Editing a minibinder against ribosomal protein uS8

Our target is uS8, a protein of the small ribosomal subunit. The site is a stretch of strands and neighbouring loops, where aromatic and aliphatic side chains lie among charged ones.

Here is the target: MTMTDPIADMLSRVRNASNAHHDTVSMPSSKIKANIAEILKQEGYIANYTVEDAKVGKTLSLELKYSNTRERSIAGLRRVSKPGLRVYAKSTNLPQVLGGLGVAIISTSQGLLTDRQATEKGVGGEVLAYVW

And here is our 77-residue starting binder: SREEEYRRRREELLEKFERLVEEALEEEMEKLERAKEEGEDEEESARRFNKRLIAKLKAINKEIGDQLHRLMREHNQ

Computed backbone of the complex, before any changes:
Amino acid sequence: MTMTDPIADMLSRVRNASNAHHDTVSMPSSKIKANIAEILKQEGYIANYTVEDAKVGKTLSLELKYSNTRERSIAGLRRVSKPGLRVYAKSTNLPQVLGGLGVAIISTSQGLLTDRQATEKGVGGEVLAYVW
Amino acid sequence: SREEEYRRRREELLEKFERLVEEALEEEMEKLERAKEEGEDEEESARRFNKRLIAKLKAINKEIGDQLHRLMREHNQ
């Protein structure tokens, strides 16, 4: 089956694995998925990620993170911009997720940035997803 | 317990946030589809979709974000 929105697929896999309290979640890797994983790691939503060769292509694996009381580090994820229904924001109008308690992932001319990073750099772009 | 009540209220706010975001996306998508069926210019309808959606998302983020910040301040005192 042709994958029509690989970012939405990634977010769904992460959400489902987190809800089930799995230690890891794996998916076919791509440059955009690895860049999203890097943001998730830097912002403290996942413990780590790896990209390893597989028999076909590469596999991206995320190490999910939970508190001592088994609270999920990722409370939610939402795909905002979709193929065929793109959502853009200027640097002065970027959404700030939950007053800064979450992040928006922005695809810019300078690569994938959080809403905070995009604001600091004065660039806008496509609002890919929210994470909280 | 006090900790359990905090987690319950926090979870309720986050669930409300997700629901409001989902509803905003669905509502604006339906308006866009209706505009396309009515023959409106695609660039015009896309601009309106984008403007309204971003405004709604900012409003939702402020409403729930303010409530979460208040809840966190109350819990940490």

The binder's first helix lies against target W132, R78 and L85. Its second runs from target V87 and Y88, past Y130, to the loop carrying L98 and L101. Every structure and effect we discuss comes from computational prediction, with no experimental confirmation. Each variant is made from and compared with the best design so far, which we call the reference.

We begin in the first helix, with L14W and F17M. With these edits, the binder is predicted to bind much less strongly. The tryptophan keeps the contact with target W132 and adds A75, while the methionine retains target L98, Y130 and W132 but loses V97. Binder N61 also loses its hydrogen bond to target Y130. We cannot say which edit costs more.

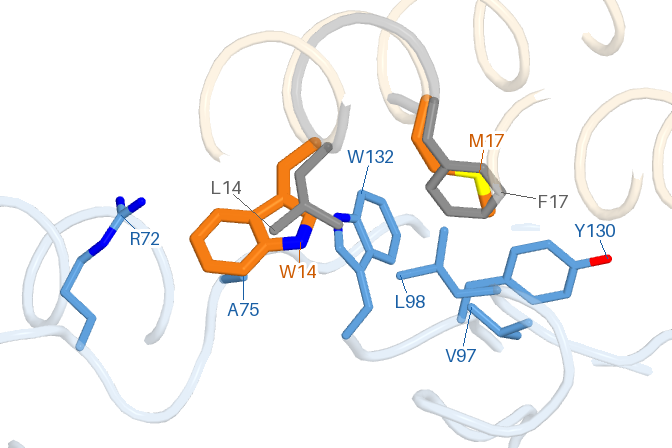
Binder edits L14W and F17M near target A75, V97, L98, Y130 and W132, with old side chains gray, new ones orange and target residues blue. These views use one predicted model apiece and draw its polar contacts as dashes; the discussion ignores those that don't recur across predictions.

After L25W and N50Q, predicted affinity is greatly reduced. On the first helix, the tryptophan reaches beyond target R78 to V80, K82 and V87. On the second, the glutamine keeps the hydrogen bond to the target's Y88 backbone but no longer nestles against V87 and Y88. Binder E18 also loses its salt bridge to target R78, so a wider reach in one place comes with losses in others.

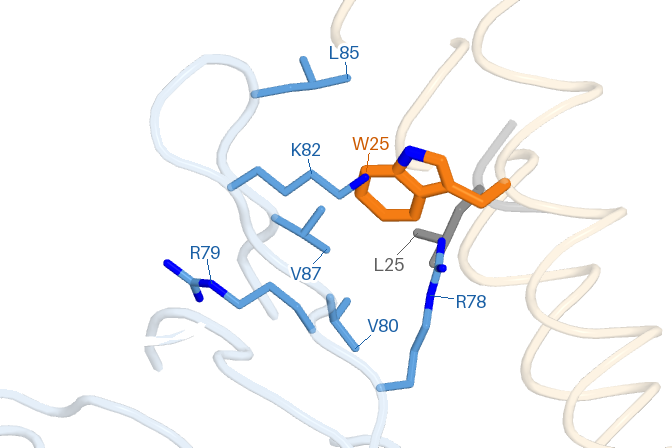
Binder edit L25W beside target R78, V80, K82 and V87.

L57T, in the second helix, probably leaves the binder holding less tightly, according to the prediction. Threonine still touches target Y130 and adds a hydrogen bond to it, but binder N61 loses its own bond to that tyrosine and binder F17 loses contact with it. The new bond may simply be a poor trade.

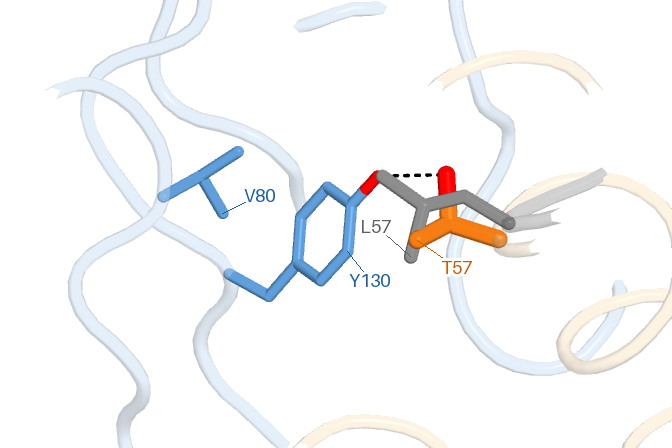
Binder edit L57T with target V80 and Y130.

If we make N61F, one turn along, we expect weaker binding. The asparagine hydrogen-bonds to target Y130 and the backbone of L98. Phenylalanine rests against target P95, Q96, V97 and Y130, but its ring cannot make those bonds, and the added nonpolar contact apparently fails to compensate.

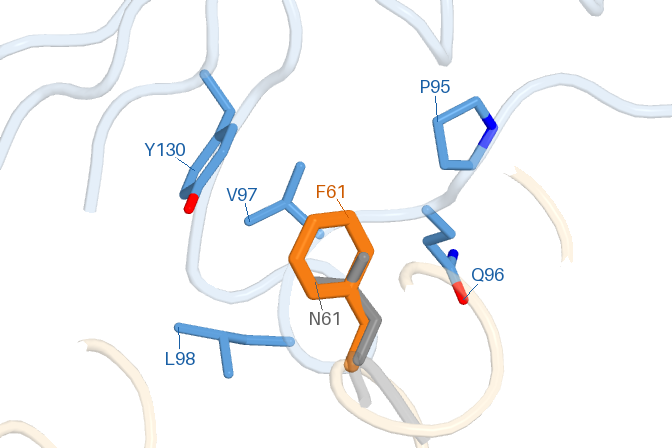
Binder edit N61F beside target P95, Q96, V97, L98 and Y130.

Now take L53R with L57M, both in the second helix. Computed affinity falls sharply. The arginine still touches target V87 and the methionine target Y130, while binder L25 loses target R78 and binder F49 loses target V87. Placing a charge beside a nonpolar valine could be costly, though this pair does not isolate that effect.

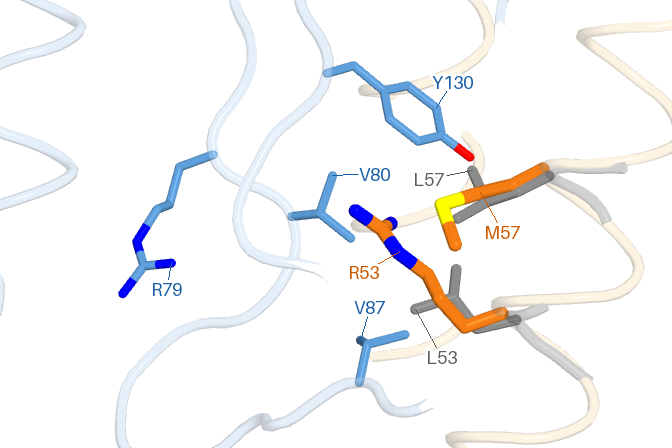
Binder edits L53R and L57M with target R79, V80, V87 and Y130.

N50Y is expected to leave the binder attached far less tightly. The asparagine fits against target V87 and Y88 and hydrogen-bonds to the Y88 backbone; tyrosine only grazes them, and the bond is gone. A small amide seems well suited to this strand, where a long ring cannot put its polar group in the same place.

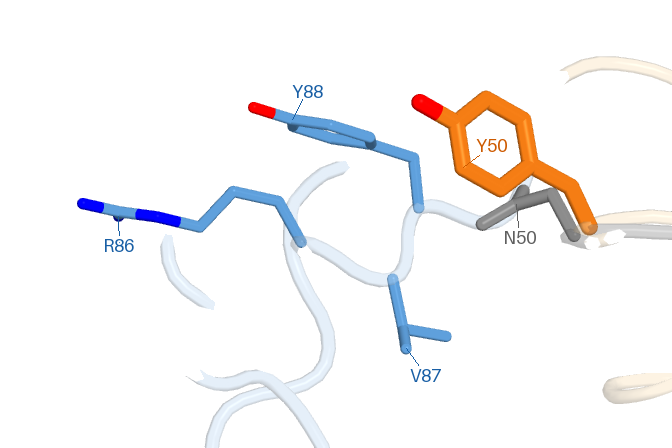
Binder edit N50Y beside target R86, V87 and Y88.

If the edit is L53F, the binder is predicted to bind less strongly. Phenylalanine touches target V87 just as leucine does, but again binder L25 parts from target R78 and binder F49 from target V87. The ring may disturb its neighbours' fit, despite some new contacts elsewhere.

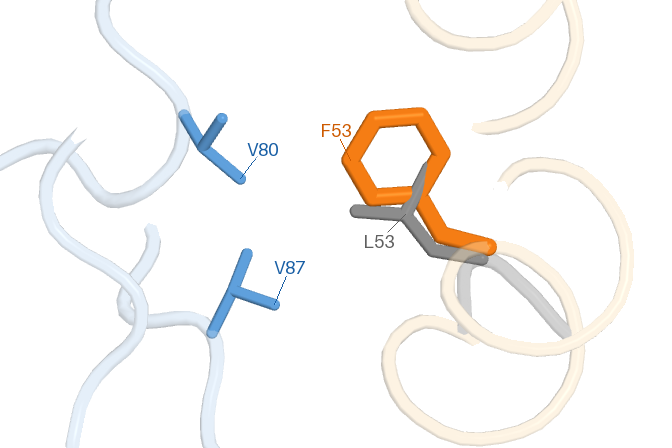
Binder edit L53F with target V80 and V87.

With F17H and N61E together, modelled affinity is about unchanged. Histidine keeps target L98 and W132 while giving up V97 and Y130. Glutamate retains a hydrogen bond to the target's L98 backbone and touches Y130 without bonding to it. Both edits may be tolerated, or one may offset the other. We keep the starting design as the reference.

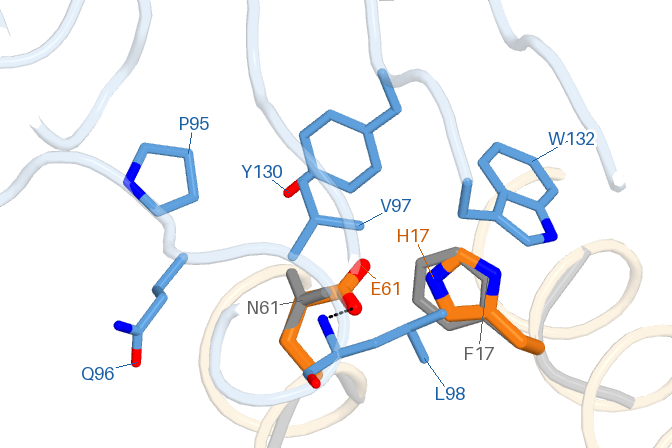
Binder edits F17H and N61E among target Q96, V97, L98, Y130 and W132.

The pair L32K and N61Q likely loosens binding, by the prediction. Lysine, on the first helix, maintains the contact with target L85. Glutamine bonds to the target backbone at Q96 and L98 but lacks the bond to Y130, and binder F17 loses contact with that tyrosine. Either the charge beside a leucine or the longer amide could be responsible.

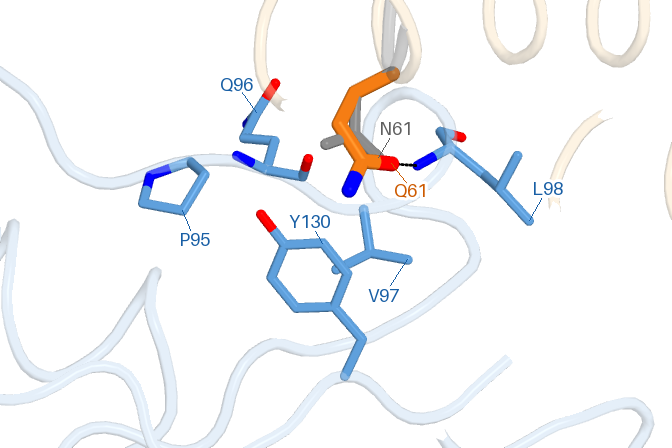
Binder edit N61Q with target Q96, V97, L98 and Y130.

If we make L25Q in the first helix, the binder is predicted to bind more strongly. Leucine leans on target R78, whereas glutamine hydrogen-bonds to the backbone of target R79. Binder V21 takes up contact with R78, although binder F49 loses target V87. The gain plausibly comes from giving a polar backbone group on the strand a partner. This variant becomes the reference, and Q25 carries forward.

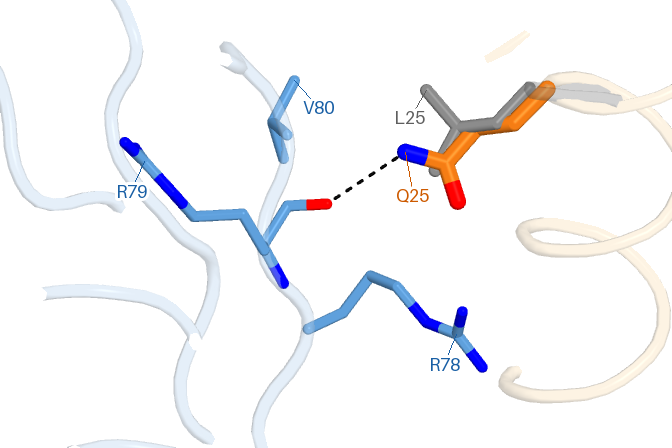
Binder edit L25Q beside target R78, R79 and V80.

After E28Q, a turn further on, predicted affinity is reduced. The glutamate has no lasting contact with the target, and the glutamine merely brushes target L85. Binder Q25 even gains a hydrogen bond to the target's V80 backbone, so the contacts do not explain this result.

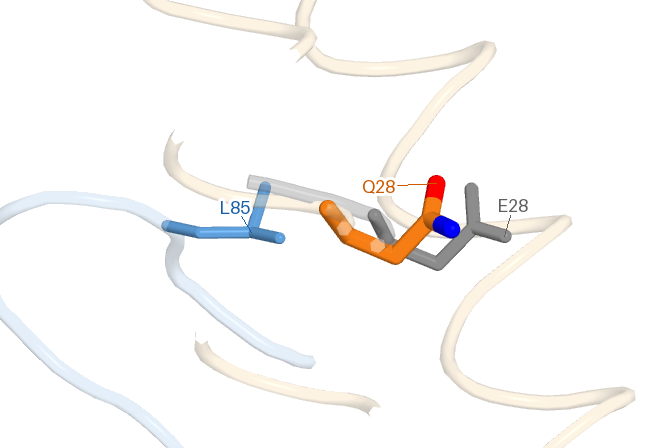
Binder edit E28Q near target L85.

F17T with I64P is expected to leave binding far weaker. Threonine keeps only target L98 from the patch that phenylalanine covers, losing V97, Y130 and W132. Proline scarcely reaches L98, which isoleucine lies against. Further along the second helix, binder L68 loses target L98 and binder H69 loses its bond to the target's G99 backbone. Proline may distort the helix, but we cannot separate that from removing the ring.

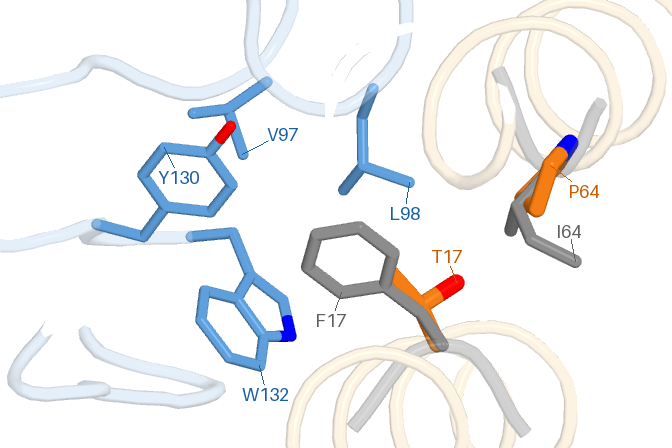
Binder edits F17T and I64P with target V97, L98, Y130 and W132.

If we combine E22R and N61V, the modelled binder holds less strongly. On the first helix, a salt bridge to target R78 gives way to neighbouring positive charges. On the second, valine touches target Q96, V97 and Y130 but cannot make the asparagine's hydrogen bonds. Either change could account for the decline.

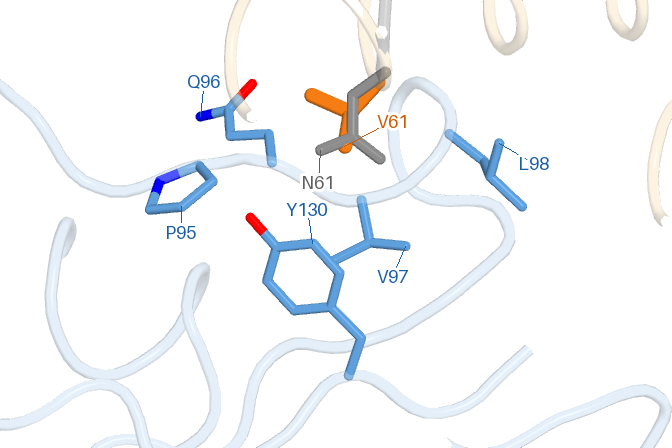
Binder edit N61V beside target Q96, V97, L98 and Y130.

Computed affinity after V21M and I64L is essentially the same. Methionine extends from target R78 to Y130, while leucine makes only glancing contact with target L98. Binder L14 loses target W132, and at target Y130 the contact from binder F17 and the bond from binder N61 disappear. Gains and losses may balance, and neither edit is kept.

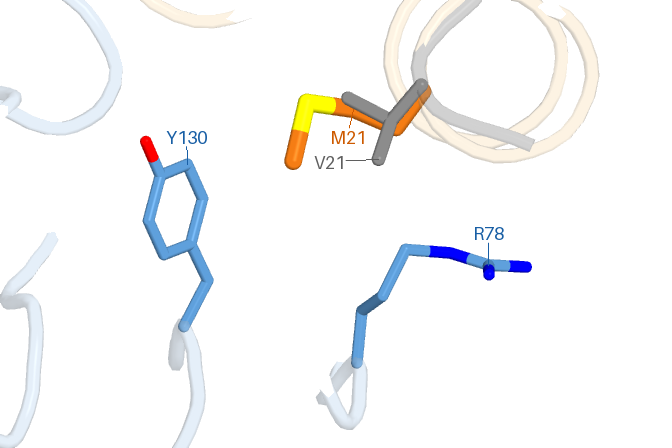
Binder edit V21M with target R78 and Y130.

E18D with L57E probably tightens binding, the prediction says. In the reference, binder E18 touches only target W132; the shorter aspartate keeps that contact and forms a salt bridge to target R78, as binder E22 loses its own. At position 57, glutamate preserves the contact with target Y130 and adds a hydrogen bond, while binder N61 loses its bond there. Threonine makes a similar exchange with a worse predicted result, so that bond alone is an unlikely explanation. Both edits enter the new reference, and the credit belongs to the pair.

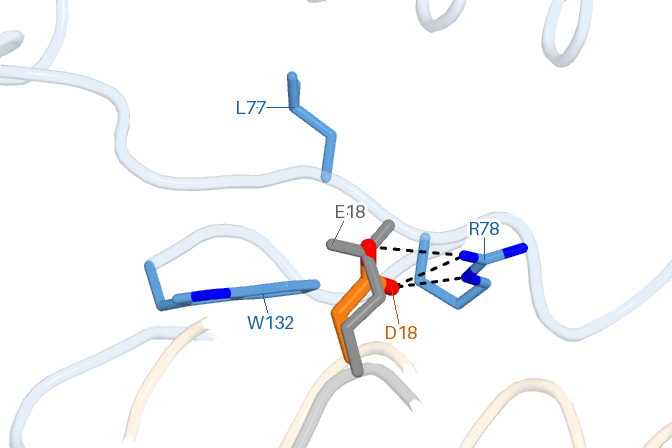
Binder edit E18D beside target L77, R78 and W132.

If we make L53F on this reference, we expect weaker binding. Leucine now hardly reaches target V87, and phenylalanine settles against both V80 and V87. Binder E22 and F49 regain earlier interactions, but binder N50, E57 and K58 lose their close fit against target V87, Y130 and P95, respectively. Once more, the ring seems to fit at its neighbours' expense.

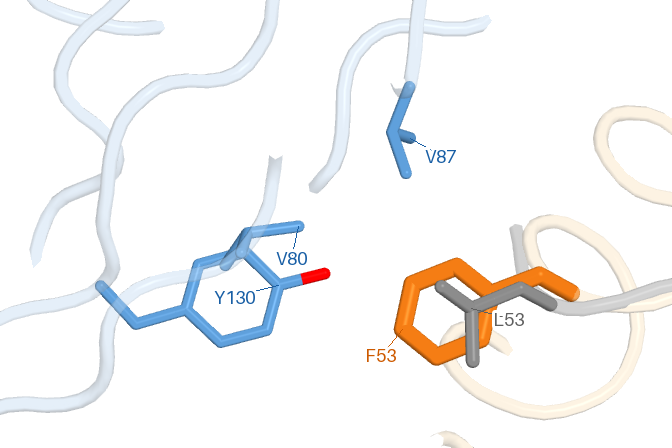
Binder edit L53F with target V80, V87 and Y130.

The best design overall therefore carries E18D, L25Q and L57E. It is predicted to bind far better than the start, and its interface is modelled with confidence.

Here is its sequence: SREEEYRRRREELLEKFDRLVEEAQEEEMEKLERAKEEGEDEEESARRFNKRLIAKEKAINKEIGDQLHRLMREHNQ

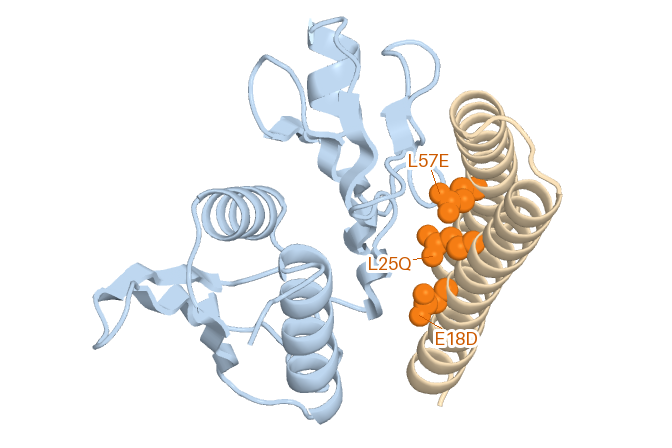
The whole final complex, with the target pale blue, the binder pale orange and the side chains changed by E18D, L25Q and L57E as orange spheres.

So what does this target want? The predictions favor polar side chains that reach its backbone: glutamine at binder position 25 for target R79, asparagine at 50 for target Y88, and a hydrogen-bonding residue such as asparagine at 61 for target L98. They also favor aspartate at binder position 18, facing target R78, together with glutamate at 57, facing target Y130.

Around these, the favored design keeps nonpolar contact: binder L14 and F17 on target W132, binder M29, L32 and F49 on target L85, and binder I64, L68 and M72 along target L98 and L101. None of those positions is edited alone, so their individual needs are less certain.

The predictions argue against aromatic rings at binder positions 50, 53 and 61, threonine at 57 and glutamine at 28. More tentatively, because the evidence comes from paired edits, they discourage positive charges at 22, 32 and 53, a small side chain at 17 and proline at 64. Above all, they favor well-placed polar partners over added bulk.